The nanobody covered a face of its target made mostly of β-strands, with a loop and part of a helix at the margins. The target was an HPF/RaiA family ribosome-associated protein from Cytophagales.

Target sequence: MKKIEQFQNIKLDIQAENFDPENYILSRVRHELKKLMRLYGNIVGADVYLQQEGIVGQEHKMARIRVGVPGRDLIAEAISSNWLEAISEVGAKLRNQIQNR

Starting nanobody (VHH): DVQLVESGGGLVQAGGSLRLSCAASGFTISTDVMYWGRQAPGKGREWVSGIIGSDGTTAYASSVKGRFTISRDNAKNTLYLQMNNLKPEDTALYYCARNEKIGFRPGKTYWGQGTQVTVSS

This is the structural model for those sequences.
């Protein structure tokens, strides 16, 4: 699945390797980006990769998000057995990078 | 060339421990997502544990959480899996895998040939 959308005045590019993410997954991505944008007003875009691999019901879930900011882009990634946990962890890592600039 | 060579498998009694090693060459493990998977006879590949190269955070499948520990030695370019309190259902071919990172994009997944772990009851 590949989806490009305008989200709150930034370009959001979501790619999922070999699956179509359910809406709750995409909603959590948007939620985490919104939280980040409250902390830092100069975000110009975001790229999201979602990947899962393994036996159905026992897959690992990997999320990787690159956030475009002036200077170097911010990148974080996380892996979990649970999509919400993986995406929340990526969000936390990105917020930490913003706050420690 | 990228190579992943697993070792440390063998036969062990239930309740025992083993430590698996994965010697990596052709790339540096500190930047990629590395993980252990396993495949029991007649089953598909099951993810066991992973480690994020950039920050060292770890994750585990629920079936092994609290019993297995993933770690790495970046100086030796080697990934480890410490397996404690082994059970017969842990019997499988254990392999390490590399999810290549090309900038932001996920690249090719590379697999080792695996090391057999057999847990007797």

All structures and effects on binding came from computation, and none from experiment. Residues were numbered sequentially along each chain, without an antibody numbering scheme. Each variant was made from, and compared with, the best design so far, called the incumbent.

## Variant 1: Y35A + D55N

Our model estimated that Y35A + D55N greatly diminished binding. In the starting binder, Y35 of CDR1 hydrogen-bonded to target E53 and lay against target H60, while D55 of CDR2 formed a salt bridge with target K93. The mutations removed a ring and a charge, and the variant could not be placed reliably on the target. Either loss may have been responsible, and neither mutation was kept.

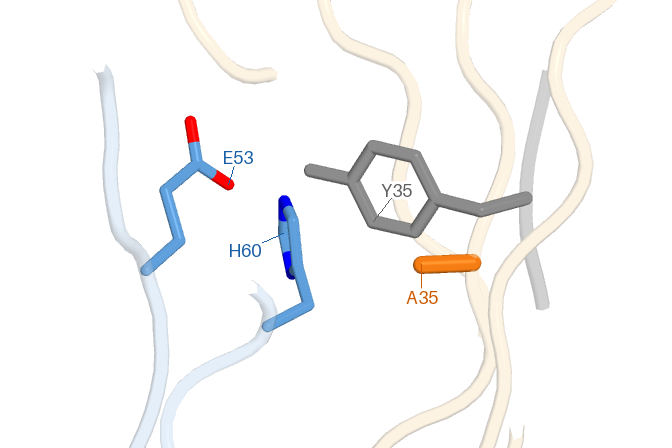
Y35A is shown with target E53 and H60, with the old side chain in gray, the new in orange and target residues in blue. Each close-up shows one of several predicted models, with close polar atoms joined by dashes; some don't hold up in repeat predictions, and the text doesn't count them.

## Variant 2: D55T

D55T was predicted to weaken binding to the target. A neutral threonine could not reproduce the salt bridge from CDR2 to target K93, which suggested that the charge mattered, although there was no trustworthy structure to confirm it. The starting design remained the incumbent.

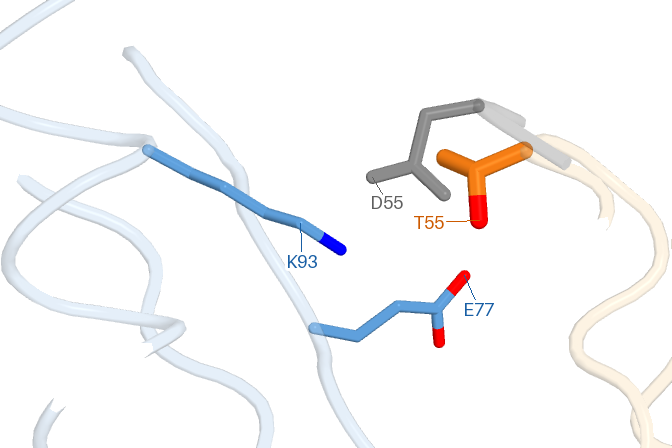
D55T is shown with target E77 and K93.

## Variant 3: R105W

Against the incumbent, R105W was predicted to make a better binder. In CDR3, R105 had rested against target Y49. Tryptophan kept that contact and also reached target D13, Q15 and D47, so its broad ring probably helped by covering more surface. This variant became the incumbent.

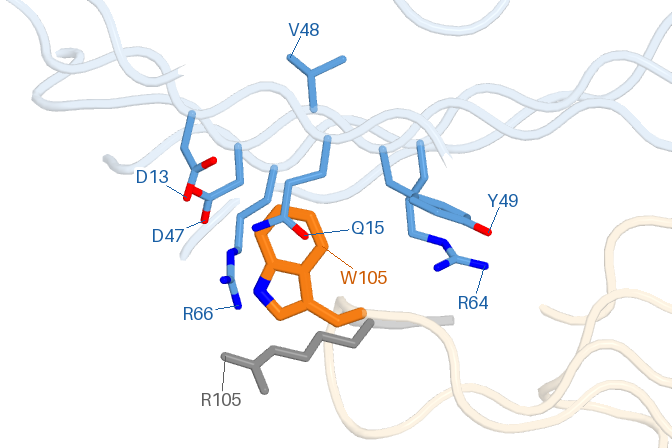
R105W is shown with target D13, Q15, D47 and Y49.

## Variant 4: I52T + W105R

I52T + W105R was worth a look, because it improved modelled binding. In CDR2, T52 kept isoleucine's contacts with target E77 and I79 but let go of A78, while the restored R105 drew back to target Y49. The backbone of binder G53 gained a hydrogen bond to target E77. Binder Y35 moved its hydrogen bond from target E53 to H60 and also met I79.

This new incumbent differed from the start only by I52T, so the advance over the start belonged to threonine. A smaller, more polar side chain may have let CDR2 settle beside the acidic target E77. Tryptophan at 105 was never tried together with T52.

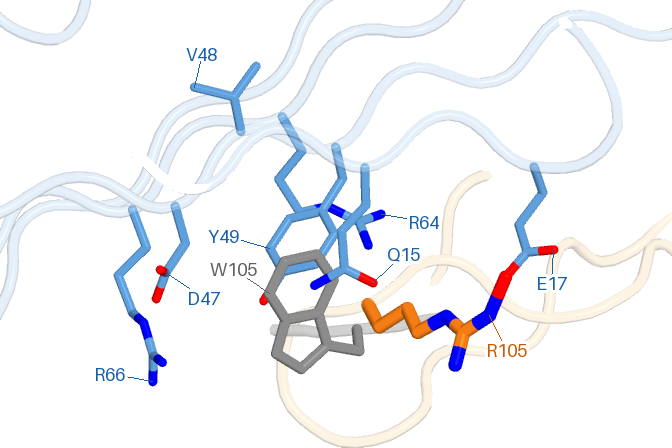
W105R is shown with target Q15, D47 and Y49.

## Variant 5: G53M

With G53M, predicted binding went down sharply. Binder G53 had hydrogen-bonded to target E77 through its backbone, and a long side chain may have crowded this part of CDR2 or changed its shape. No dependable complex emerged to test that idea, and glycine stayed.

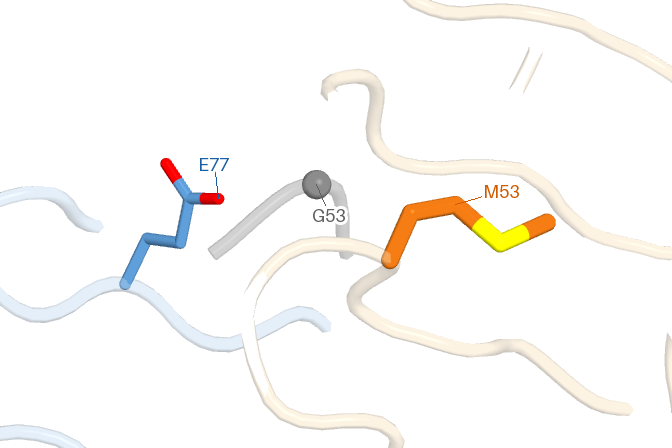
G53M is shown with target E77.

## Variant 6: K101E

Our model estimated that K101E severely diminished binding. K101 of CDR3 had lain against target R64 despite their shared positive charge. Glutamate offered the opposite charge but only grazed the arginine, and new contacts elsewhere, with target I55 and E53, did not compensate. Packing by the long lysine chain may have been worth more than the repulsion cost, and K101 was retained.

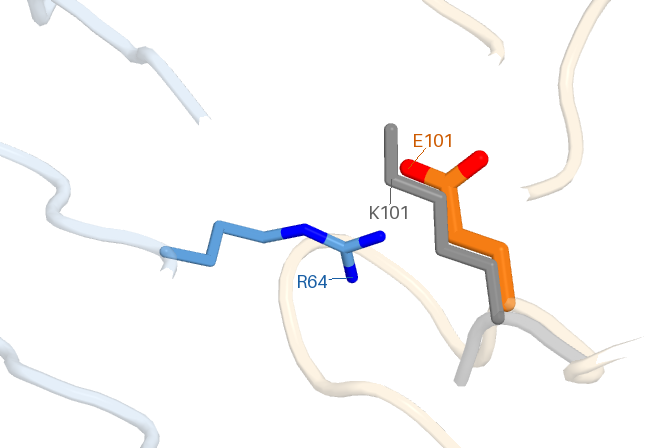
K101E is shown with target R64.

## Variant 7: P106W

P106W greatly weakened computed binding to the target. P106 of CDR3 had sat against target Y49, Q51 and M62, and tryptophan extended that patch to A63 and R64. However, binder N99 lost its hydrogen bond to target Q51, and binder Y35 lost its bond to target H60 and its contact with I79. The bulky ring probably displaced its neighbours, and the mutation was dropped.

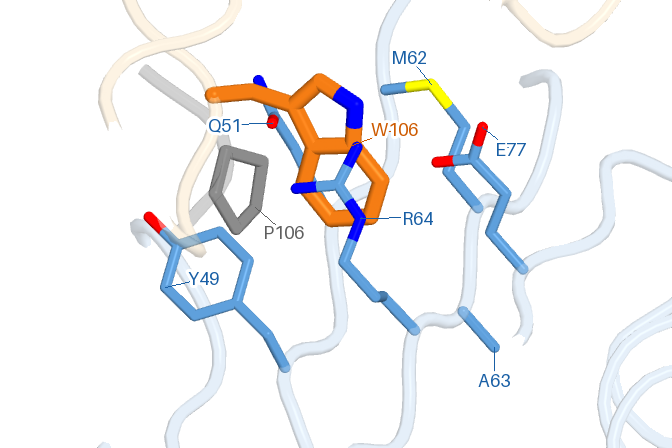
P106W is shown with target Y49, Q51, M62, A63 and R64.

## Variant 8: T52N

Against the incumbent, T52N was predicted to leave a far poorer binder. T52 of CDR2 had touched target E77 and I79, whereas the asparagine variant had no reliable placement. Polarity alone seemed insufficient here, and the β-branched shape shared by threonine and isoleucine may have suited target I79. Threonine stayed.

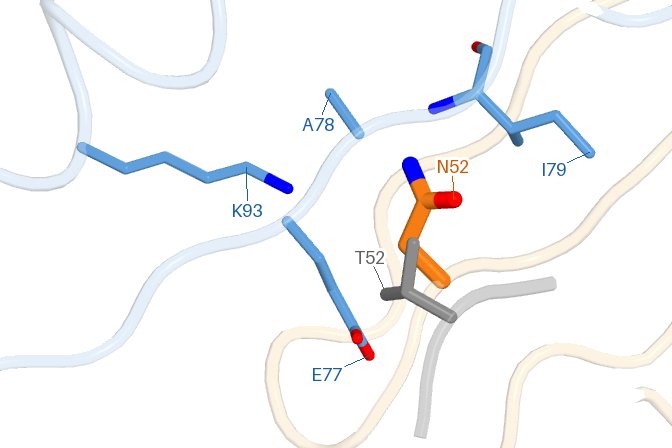
T52N is shown with target E77, A78, I79 and K93.

## Variant 9: V33I

V33I merited a look, because it impaired predicted binding. V33 of CDR1 had contacted target I79, and isoleucine reached target M62 and E77 as well. These added contacts did not explain the decline. The incumbent kept valine.

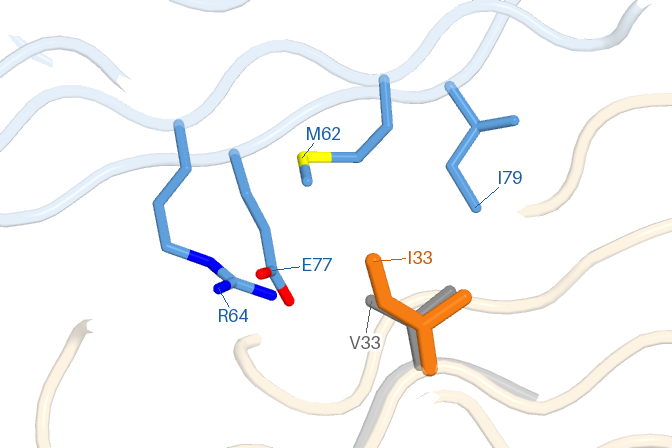
V33I is shown with target M62, E77 and I79.

## Variant 10: T57W

What happened with T57W was that modelled binding fell steeply. T57 of CDR2 had hydrogen-bonded to K93 on the target helix. Tryptophan lay against target E89 and K93 but bonded to E89 instead. A small hydroxyl partner apparently suited the lysine better than a large ring, and T57 was kept.

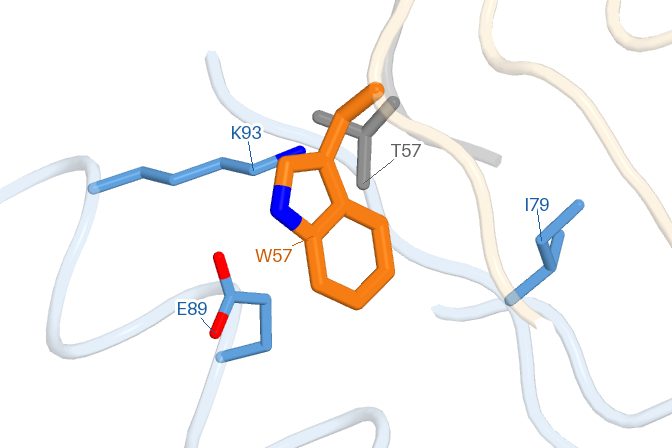
T57W is shown with target I79, E89 and K93.

## Variant 11: T57M + P106G

Our model estimated that T57M + P106G diminished binding. Binder M57 touched target A78 and E89 but lacked the hydrogen bond to K93. In CDR3, glycine gave up proline's packing against target Y49, Q51 and M62 and merely brushed Y49 and R64. Binder Y35 also lost its bond to target H60, while the framework gained backbone bonds to target I55 and Q58. The cost could not be divided between the mutations, and both were discarded.

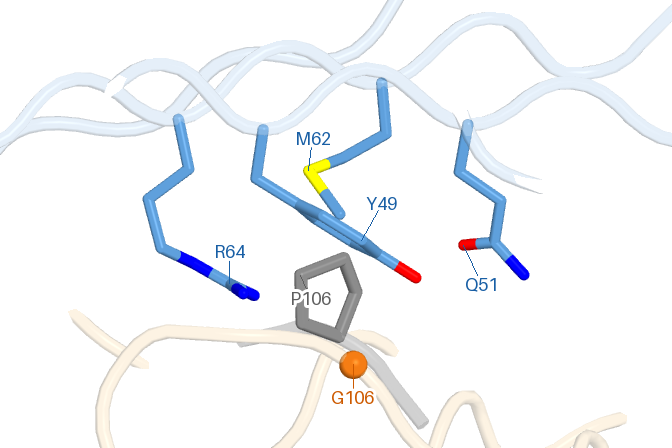
P106G is shown with target Y49, Q51, M62 and R64.

## Variant 12: G53D + N99L

G53D + N99L was predicted to weaken binding substantially. In CDR2, D53 kept the backbone bond to target E77 and formed a salt bridge with target R64, but brought its negative charge close to that of E77. In CDR3, L99 exchanged asparagine's hydrogen bond to target Q51 for packing against Q51 and M62. Binder T52 and Y35 both came away from target I79. Repulsion, the missing bond or both could have been responsible, and the incumbent stood.

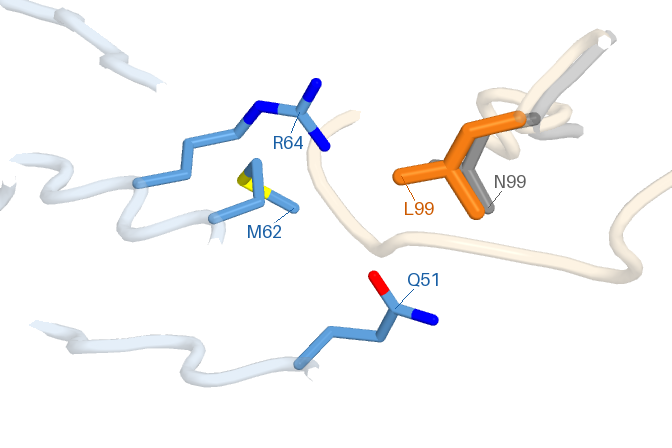
N99L is shown with target Q51, M62 and R64.

## Variant 13: R105L

Against the incumbent, R105L was predicted to give a much poorer binder. Leucine lost the contact with target Y49 and scarcely reached R64, and the adjacent binder P106 parted from target M62. Arginine and tryptophan both had flat groups able to reach the tyrosine, which may explain why each fared better than the shorter, branched leucine. R105 remained.

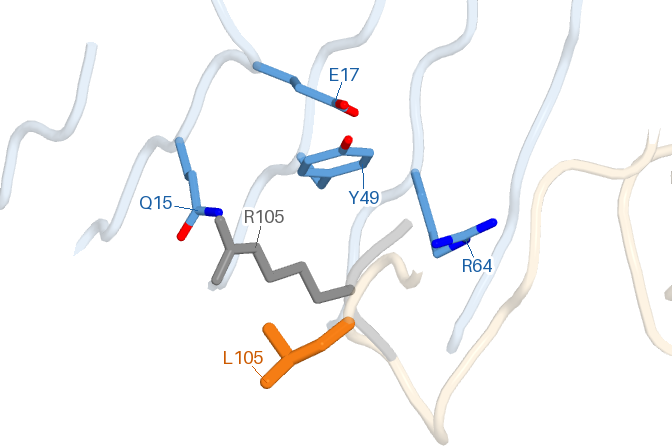
R105L is shown with target Q15, E17, Y49 and R64.

## Variant 14: F104G

F104G was worth a look, because it badly impaired computed binding. F104 of CDR3 had rested its ring on target R66 and I75 while its backbone bonded to target R64. Glycine made only glancing contact, and binder Y35 and T109 lost hydrogen bonds to target H60 and E53, respectively. New interactions from binder R45 and G103 did not make up the difference. The ring appeared to anchor the loop, and it was retained.

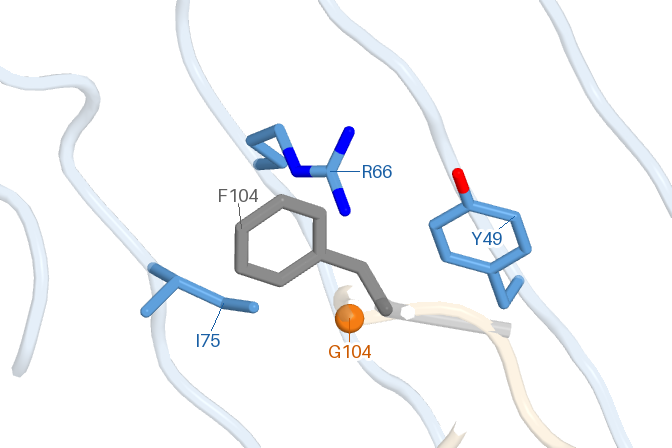
F104G is shown with target Y49, R66 and I75.

## Variant 15: T109I

With T109I, predicted binding went up. T109 of CDR3 had hydrogen-bonded to target E53, and isoleucine packed against that residue instead. The larger nonpolar group may have fitted the glutamate's carbon chain, while E53 had a hydrogen-bond partner in the binder's framework W111. This variant became the incumbent.

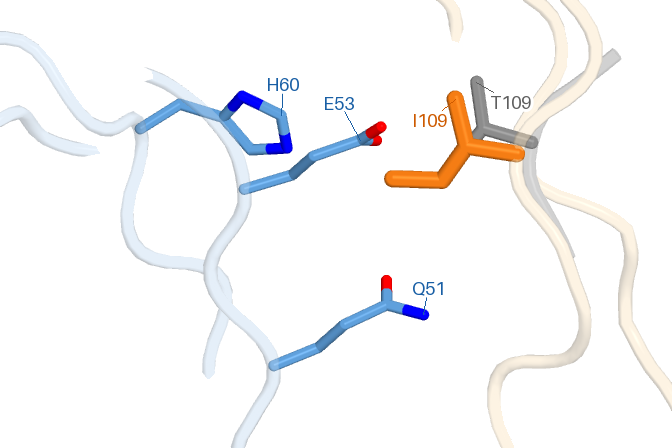
T109I is shown with target Q51, E53 and H60.

## Variant 16: T52Y + F104Y

Our model estimated that T52Y + F104Y greatly diminished binding. Binder T52 had fitted against target E77 and I79, and binder F104 against target Y49, R66 and I75. The variant yielded no credible complex. Tyrosine was a much bigger change at 52 than at 104, making crowding in CDR2 plausible, but neither mutation was tested alone. Neither was carried forward.

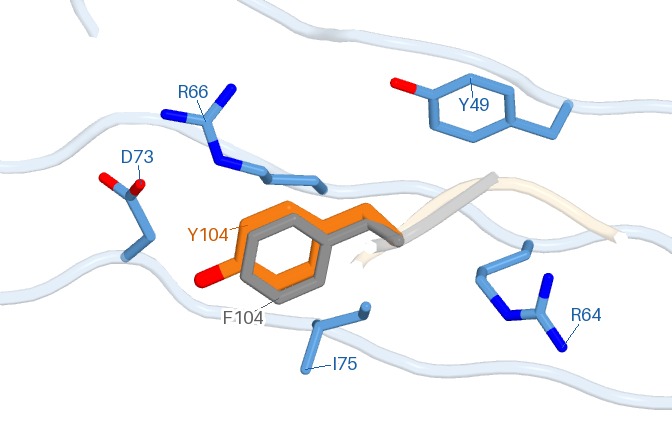
F104Y is shown with target Y49, R64, R66 and I75.

## The final design

The best design was variant 15, carrying I52T + T109I. It was predicted to bind far better than the start, and its interface was modelled with confidence.

Final sequence: DVQLVESGGGLVQAGGSLRLSCAASGFTISTDVMYWGRQAPGKGREWVSGITGSDGTTAYASSVKGRFTISRDNAKNTLYLQMNNLKPEDTALYYCARNEKIGFRPGKIYWGQGTQVTVSS

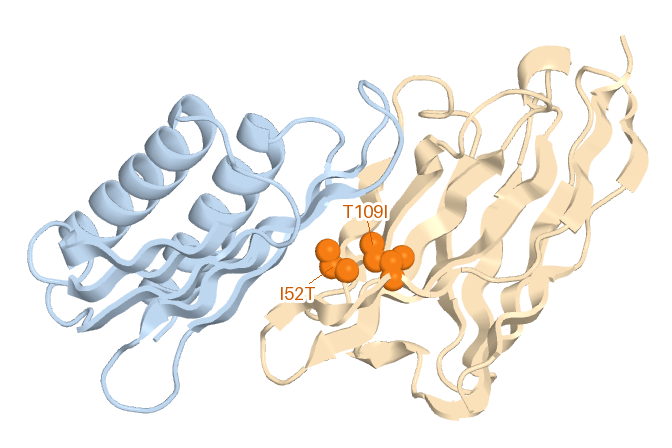
The whole final complex is shown with the target in pale blue, the binder in pale orange and the side chains changed by I52T + T109I as orange spheres.

## What the target wanted from a binder

The predictions favored a compact CDR2, with a small, branched threonine at 52 against target E77 and I79, and G53 and S54 hydrogen-bonding to E77. Target K93 was best served by a negative charge at binder position 55 and a small hydroxyl side chain at 57. Binder Y35 and framework W47 laid aromatic rings over target H60 and I79, though neither was tested alone.

In CDR3, the predictions favored an aromatic ring at 104 against target R66 and I75, a long side chain with a flat end at 105 to reach target Y49, and proline at 106 against target Y49, Q51 and M62. They preferred lysine to glutamate at 101 beside target R64, and isoleucine to threonine at 109 beside target E53. Binder N99 supplied a polar partner for target Q51.

The changes to avoid, by these predictions, were extra bulk at binder positions 33, 53, 57 and 106, removal of the ring at 104, and loss of the charge at 55. Touching more of the target or matching a nearby charge did not by itself ensure better modelled binding.